The binder covered a surface of a bacterial nitroreductase where exposed tyrosines lay among charged side chains, spread over helices, strands and loops. The starting design, a 66-residue minibinder, laid two helices and their connecting loop across it.

Target sequence: MHTQYLAHTVADPLSTSLKYRELLEKRRSIRFFSEKPVSKQIIENILMTASSAPSGANKQPWTFCAISSASLKAKIREAAEKEEYVNYNGRMSDAWLEDLKKFDTNWEKPFIDIAPWIVIIFKHSYELKENEEKATNYYVNESVGIAAGMLISAIHNCGLVTLTHTPSPMDFLSKLLERPKNEKPFLLLPIGYPAEDATVPELKKKDAEEVIVWFE

Starting binder sequence: MELTDNMTLPELQELLAQLEARNIALFDQEDAINDSEDYDYAEMDAVKEQIDETDAQIKAVLQQMQ

The two are predicted to dock like this:
């Protein structure tokens, strides 16, 4: 069954598109957070924005675990740092470790404790039927990626900051957060206000001619 | 069976079913590795890579079915 599409109209699409571009071009990944609280309602609104994303067959193959519990954040940090410490001191190649040194990174993840919220995005690799049969989902990574992009945009739009973090491995999160077997960790995002003195590395984004090819 | 140009719809449906079964087996392997006392990082990476490859094959089949 279908229903009529109700168009969203704007008075000046040119001005509207430029305004949105200029807003989002300011977005940066931030690793240093204020402890200033963020209301649960704000978190719900940005997560519901992400959940409105298109998905393959409208399966909406995601679960958002939003965590403000200090004790649970501490457990997440401890587990994530344990895995990163092993990588930093043993599993990473010498070339990989040299790359990390130029970005001044290590295994410590204090942002997990400091940010008022941690969101873990889980992807649904398959669906479990009532008889416990597994049914594969299609385009899962693509669908969840779109939802994550909408989440990151919504975070920035309300004056909050985040970064995308993928501890390797992330599989400990499923057990720690008691998720069903079909839910696999996709991203970890601290969410909060930036630290007053937060800094970002100088980065250059590609120019329009590097990313757009016109066929007029 | 491998994806080729000009497969019939029944052939595409059979290949899709084979790829879905392969993914389910890989999910079982992933779960077993994750539950093991001696977590093997290299084995897990290999299984995840095979899931990605199988997903890519599924996408190609679905695209031919359109």
């Amino acid at each position: 069954m279908h229903t009529q599409y109700l168009a969203h109209t704007v008075a000046d699409p040119l001005s509207t598109s430029l305004k949105y571009r200029e807003l989002l071009e300011k977005r940066r990944s931030i690793r240093f957070f204020s402890e200033k609280p963020v209301s649960k309602q704000i978190i719900e609104n940005i997560l519901m924005t992400a959940s409105s994303a298109p998905s393959g067959a409208n399966k909406q193959p995601w679960t958002f675990c939003a965590i403000s519990s200090a004790s649970l954040k501490a457990k997440i940090r401890e587990a994530a740092e344990k895995e990163e410490y092993v990588n930093y001191n043993g599993r990473m190649s010498d070339a990989w470790l040299e790359d990390l040194k130029k970005f001044d990174t290590n295994w410590e993840k204090p942002f997990i404790d400091i940010a008022p919220w941690i969101v873990i995005i889980f992807k649904h690799s398959y669906e479990l039927k009532e008889n416990e049969e597994k049914a594969t989902n299609y385009y899962v990574n693509e669908s969840v990626g779109i939802a994550a992009g909408m989440l990151i945009s919504a975070i920035h739009n309300c004056g909050l900051v985040t970064l995308t973090h993928t501890p390797s491995p992330m599989d400990f999160l499923s057990k720690l957060l008691e998720r069903p077997k079909n839910e696999k960790p996709f991203l970890l995002l601290p969410i909060g206000y930036p630290a007053e003195d937060a800094t970002v590395p100088e980065l250059k984004k590609k120019d329009a001619e590097e990313v757009i090819v016109w066929f007029e | 069976m491998e994806l080729t140009d000009n497969m019939t719809l029944p052939e595409l449906q059979e290949l899709l079913a084979q790829l879905e079964a392969r993914n389910i087996a890989l999910f079982d392997q992933e779960d077993a590795i994750n539950d093991s006392e001696d977590y093997d990082y290299a084995e897990m990476d290999a299984v995840k890579e095979q899931i990605d490859e199988t997903d890519a094959q599924i996408k190609a089949v679905l695209q031919q079915m359109q």

The first helix faced the target's Tyr126, Tyr138 and a group of lysines, while the second ran from Glu83 past Asp171 to Tyr139 and Glu142. Each design was compared with the reference, the best sequence up to that point. All structures and changes in binding described here were computed, not measured.

## Design 1: D28L

Asp28, in the binder's first helix, formed a salt bridge with the target's Lys134. The D28L variant was predicted to engage the target less strongly than the reference did. It could not be placed on the target with confidence, so its contacts were unknown, but leucine cannot pair with a lysine's charge, and that probably mattered.

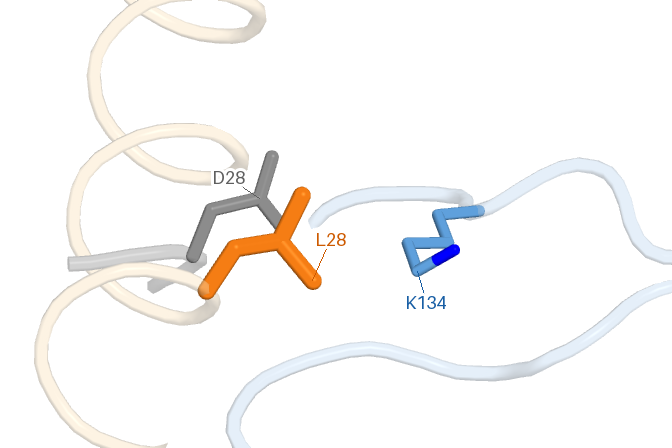
D28L beside Lys134, with the old side chain in gray, the new one in orange and target residues in blue. The close-ups each come from a single predicted structure, whose polar contacts are dashed; the text follows the consensus of the predictions, so the two can differ.

## Design 2: F27M

Phe27, in the first helix, rested against the target's Ser125 and Tyr126. In the model, F27M left binding about as it was. Methionine covered the same residues, suggesting that a flexible hydrophobic chain could replace the ring. Nearby, binder Asp31 lost its bonds to Tyr126 and Lys134, while binder Asn34 gained contact with the target's Asp171.

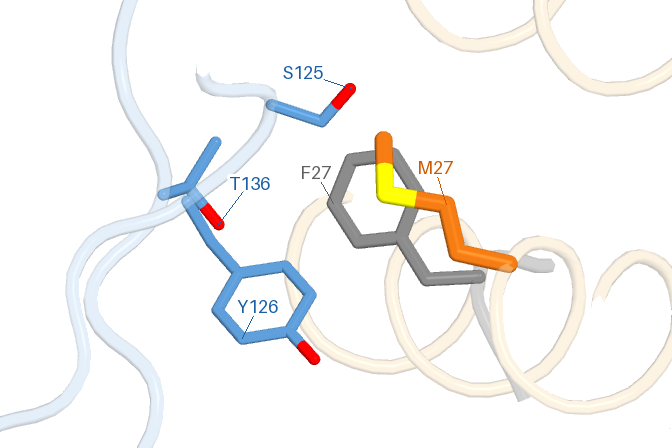
F27M with target residues Ser125, Tyr126 and Thr136.

## Design 3: N34D

Asn34, late in the first helix, made a backbone hydrogen bond with the target's Lys175. Benchmarked against the reference, N34D ranked about equally for predicted binding. Aspartate kept that bond and added a salt bridge to Lys175, but it also lay near the target's negative Asp171. Attraction and repulsion may have cancelled.

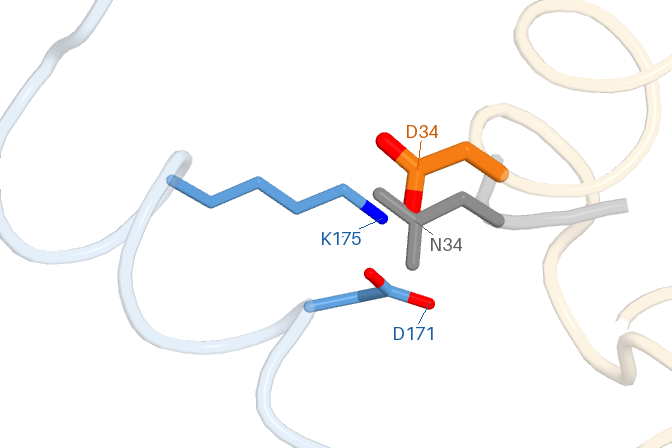
N34D with target residues Asp171 and Lys175.

## Design 4: M44R

Met44, in the second helix, only grazed the target's Asp171. M44R made for an essentially unchanged binder in the prediction. Arginine lay against Asp171 and formed a salt bridge, while binder Glu30 lost its own to the target's Lys184. One ion pair may simply have been traded for another.

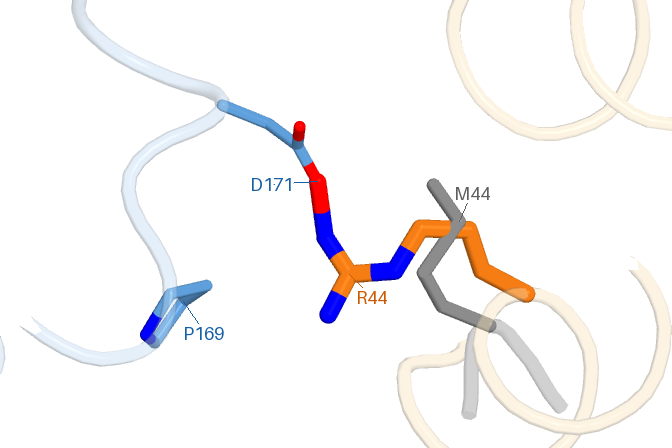
M44R with target residues Pro169 and Asp171.

## Design 5: K59N

Lys59, in the second helix, lay against the target's Tyr139 and Glu142 and paired with the latter's charge. The K59N variant was predicted to engage the target about as strongly as the reference did. Asparagine retained only the Tyr139 contact, implying that the salt bridge contributed little, as is common when water competes for the charges.

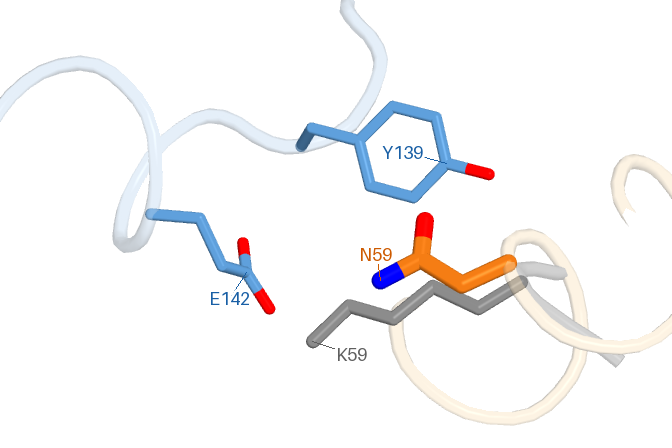
K59N with target residues Tyr139 and Glu142.

## Design 6: M44S

M44S shortened binder Met44, which had only brushed the target's Asp171. The mutation left computed binding roughly where it was. Serine was equally peripheral, although binder Asn34 gained contact with Asp171 and binder Tyr41 a hydrogen bond to the target's Ser168. With methionine, arginine and serine interchangeable, position 44 appeared to bear little load.

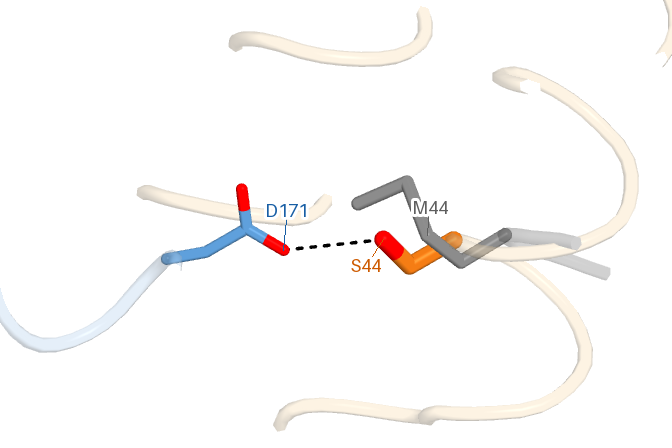
M44S with target residue Asp171.

## Design 7: K48P

Lys48, within the second helix, formed a salt bridge with the target's Asp171. Against the reference, K48P ranked lower for predicted binding, and no reliable bound arrangement emerged. Proline removes the charge and lacks the amide hydrogen a helix needs, so either the lost pairing or a distorted helix could have been responsible.

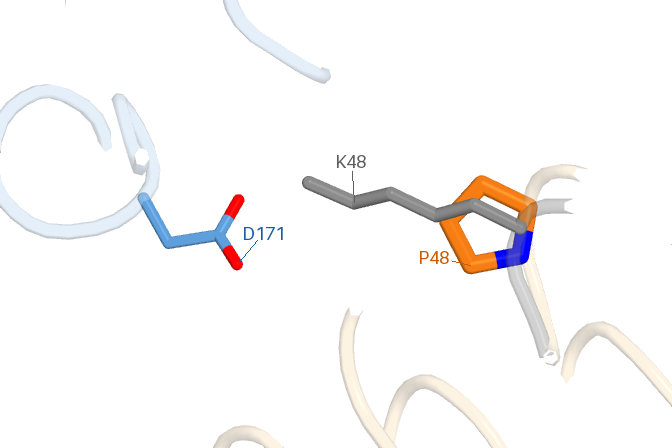
K48P with target residue Asp171.

## Design 8: N34H

N34H replaced binder Asn34, the backbone hydrogen-bond partner of the target's Lys175. The result was a binder of about unchanged predicted strength. Histidine preserved the bond and leaned on the target's Lys175 and Lys181. Other contacts shifted both ways, with binder Asp31 losing its salt bridge to Lys184. A bond made through the backbone plausibly explained why different side chains were tolerated.

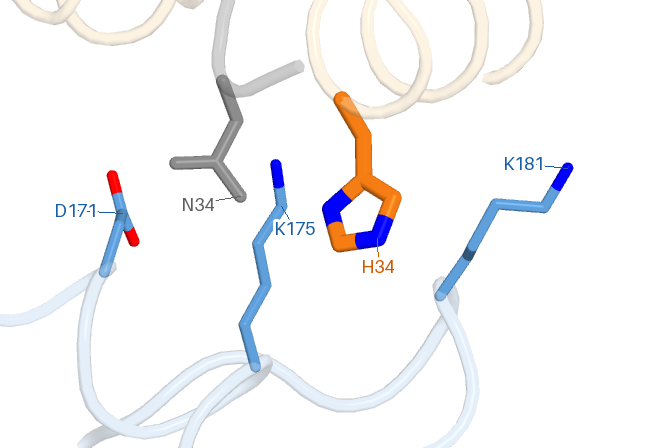
N34H with target residues Asp171, Lys175 and Lys181.

## Design 9: Y41F

Tyr41, early in the second helix, hydrogen-bonded to the target's Glu83 and contacted Arg91 and Pro169. The Y41F variant engaged the modelled target about as strongly as the reference did. Without the hydroxyl the Glu83 bond disappeared, and the ring settled against Ser168 and Pro169. Ring packing therefore seemed sufficient here.

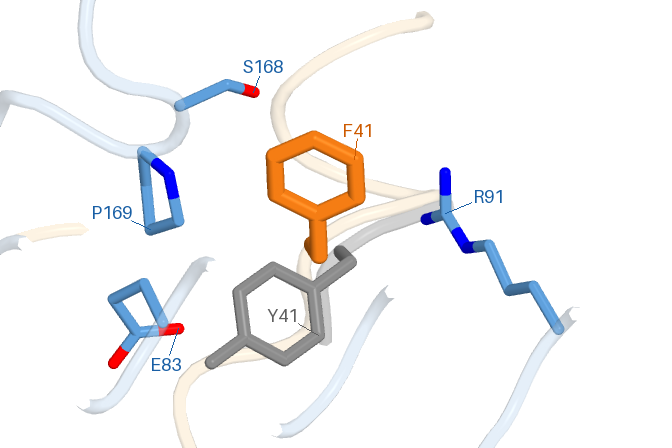
Y41F with target residues Glu83, Arg91, Ser168 and Pro169.

## Design 10: S36A

Ser36, in the binder's connecting loop, had no persistent contact with the target. S36A boosted predicted binding and became the reference. Alanine made no lasting contact either, but binder Tyr41 now packed against the target's Glu83 and Val86. The effect was presumably indirect, perhaps a change in loop conformation that seated the second helix better.

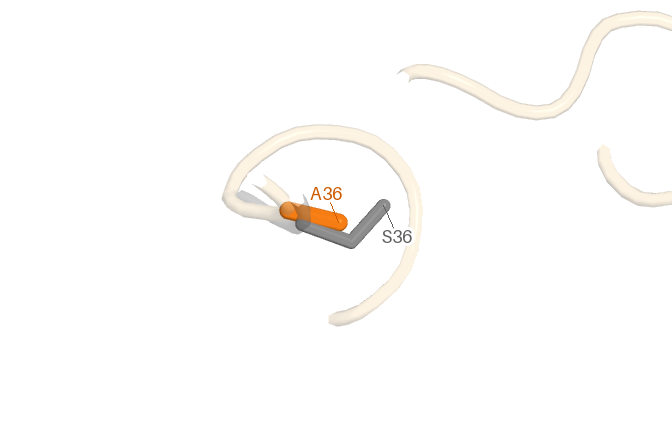
S36A, with no target residue close enough to be drawn.

## Design 11: D31E

In the new reference, Asp31 of the first helix touched the target's Lys181 and formed a salt bridge with Lys184. D31E ranked higher for computed binding and was carried forward with S36A. Glutamate kept both interactions and added a hydrogen bond to the target's Tyr126. Its extra methylene probably let the same charge reach more partners.

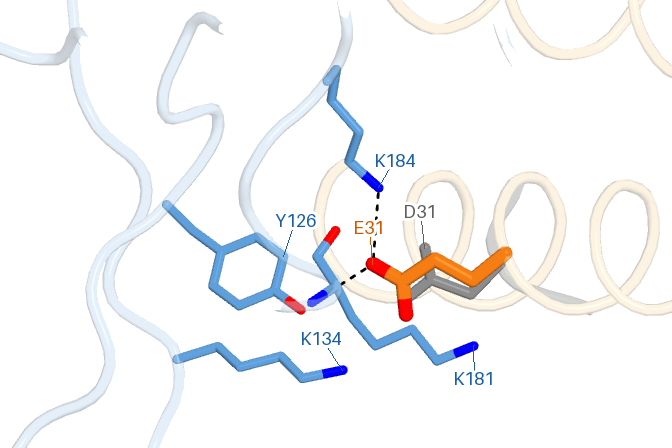
D31E with target residues Tyr126, Lys134, Lys181 and Lys184.

## Design 12: K48R

K48R altered binder Lys48, still paired with the target's Asp171, without changing its charge. It made for a worse binder in the prediction. Arginine kept the salt bridge, but binder Asn34 lost a hydrogen bond to the Asp171 backbone, and binder Glu30 no longer lay near that aspartate. The bulkier group may have disturbed the local fit, since charge alone was not enough.

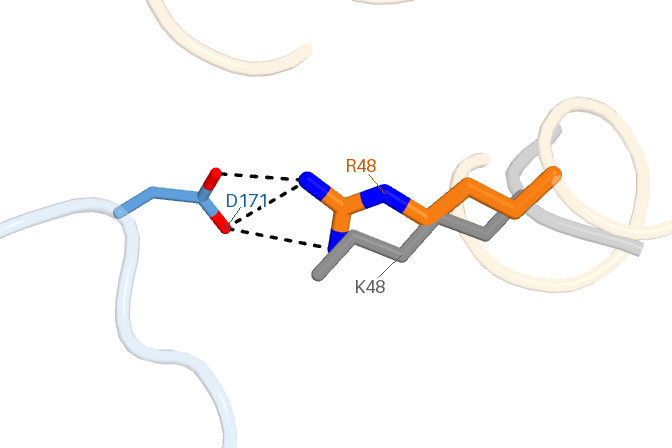
K48R with target residue Asp171.

## Design 13: E20D

Glu20, in the first helix, packed against and hydrogen-bonded to the target's Tyr138. The E20D variant was predicted to engage the target more strongly than the reference did, and the mutation joined D31E/S36A. Aspartate made the same contacts, which therefore did not explain the gain. A shorter chain may lose less freedom on binding.

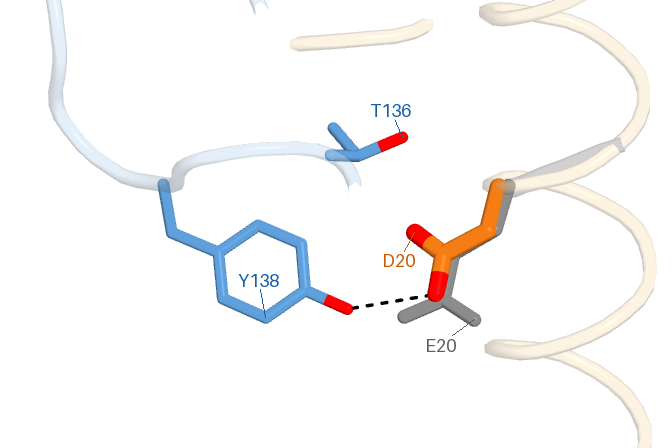
E20D with target residues Thr136 and Tyr138.

## Design 14: E30D

Glu30, in the first helix, formed a salt bridge with the target's Lys184 while lying near the like-charged Asp171. E30D reduced modelled binding. Aspartate retained both relationships, but binder Glu31 lost its hold on Lys184, and binder Asn34 exchanged its bond to the Asp171 backbone for another to that residue. New contacts from binder Met44 did not compensate, suggesting that shortening position 30 had unsettled its neighbours.

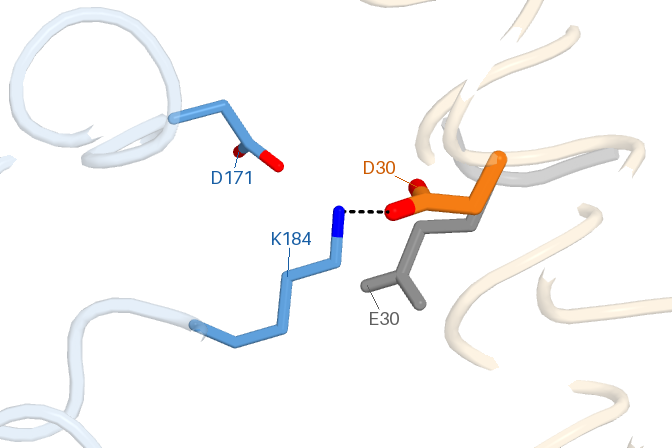
E30D with target residues Asp171 and Lys184.

## Design 15: E30Y

E30Y removed the charge of binder Glu30, between the target's Lys184 and Asp171. Compared with the reference, it ranked lower for predicted binding. Tyrosine touched both and hydrogen-bonded to Asp171, but the salt bridge was gone. Binder Glu31 also stopped packing against Lys184, and binder Tyr39 lost its Asp171 bond and Pro169 contact. Relieving the repulsion apparently did not repay these losses.

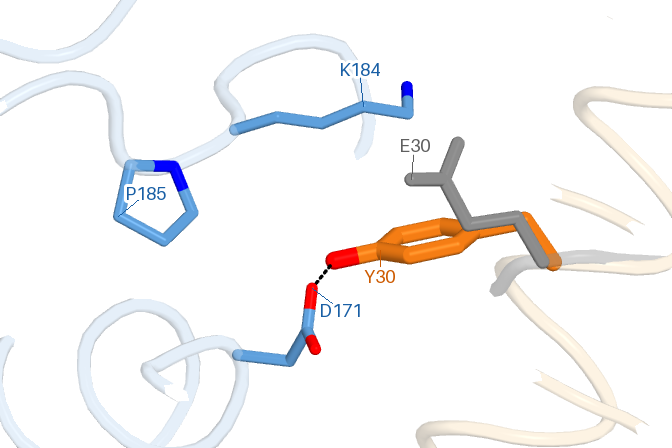
E30Y with target residues Asp171, Lys184 and Pro185.

## Design 16: E31D

In this reference, binder Glu31 bonded to the target's Tyr126, paired with Lys134 and Lys184, and packed against Lys181 and Lys184. E31D, which restored the original residue, made for a worse predicted binder. Aspartate kept only the Lys181 contact and the Lys184 salt bridge. This mirrored the forward mutation and supported the inference that reach mattered here.

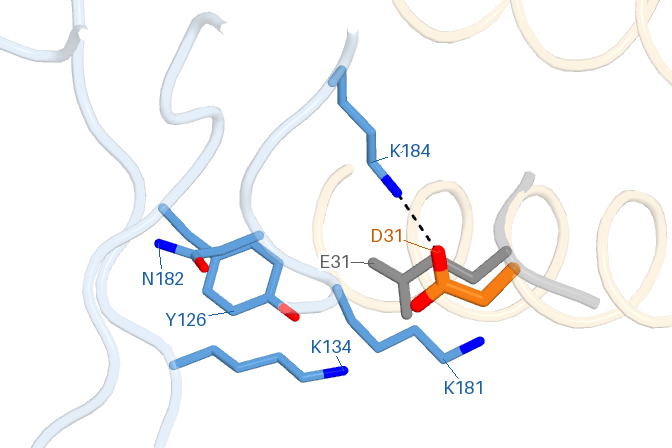
E31D with target residues Tyr126, Lys134, Lys181 and Lys184.

## Design 17: D35S

Asp35, at the end of the first helix, formed a salt bridge with the target's Lys181. The D35S variant was predicted to engage the target far less strongly than the reference did. Serine made no stable contact, and binder Glu31 lost its bonds to Tyr126 and Lys134 and its packing against Lys184. Asp35 probably anchored this end of the helix, holding Glu31 in position.

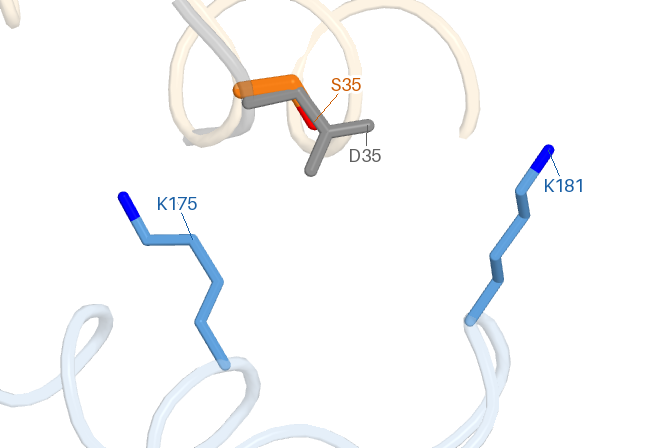
D35S with target residues Lys175 and Lys181.

## The resulting binder

The best design overall carried E20D/D31E/S36A. Its predicted binding was far better than that of the starting design, and its interface was modelled with confidence.

Final binder sequence: MELTDNMTLPELQELLAQLDARNIALFDQEEAINDAEDYDYAEMDAVKEQIDETDAQIKAVLQQMQ

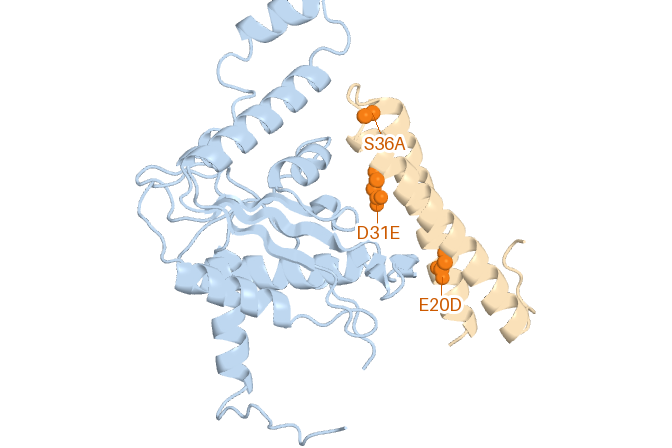
The final complex, with the target in pale blue, the binder in pale orange and the side chains that differ from the start as orange spheres.

## What the target wanted from a binder

The predictions favored an acidic face on the first helix, matched to the target's Lys134, Lys181 and Lys184. Binder Asp28, Glu30, Glu31 and Asp35 appeared to carry this part of the interface, and every uncharged replacement tried among them lowered predicted binding, most sharply at 35. Length mattered too: glutamate was preferred at 30 and 31, but aspartate at 20, beside the target's Tyr138. Opposite the target's Asp171, lysine was favored at binder position 48, and the loop did better with alanine than serine at 36.

Hydrophobic packing completed the modelled interface. Binder position 27 accepted phenylalanine or methionine, and 41 either tyrosine or phenylalanine. Binder Leu16, Ile58 and Leu62 surrounded the target's Tyr138, although they were never varied. Positions 34, 44 and 59 tolerated the changes tried. The predictions argued against stripping charge from the acidic face, placing proline or arginine at 48, and accepting a new contact at the expense of neighbouring ones.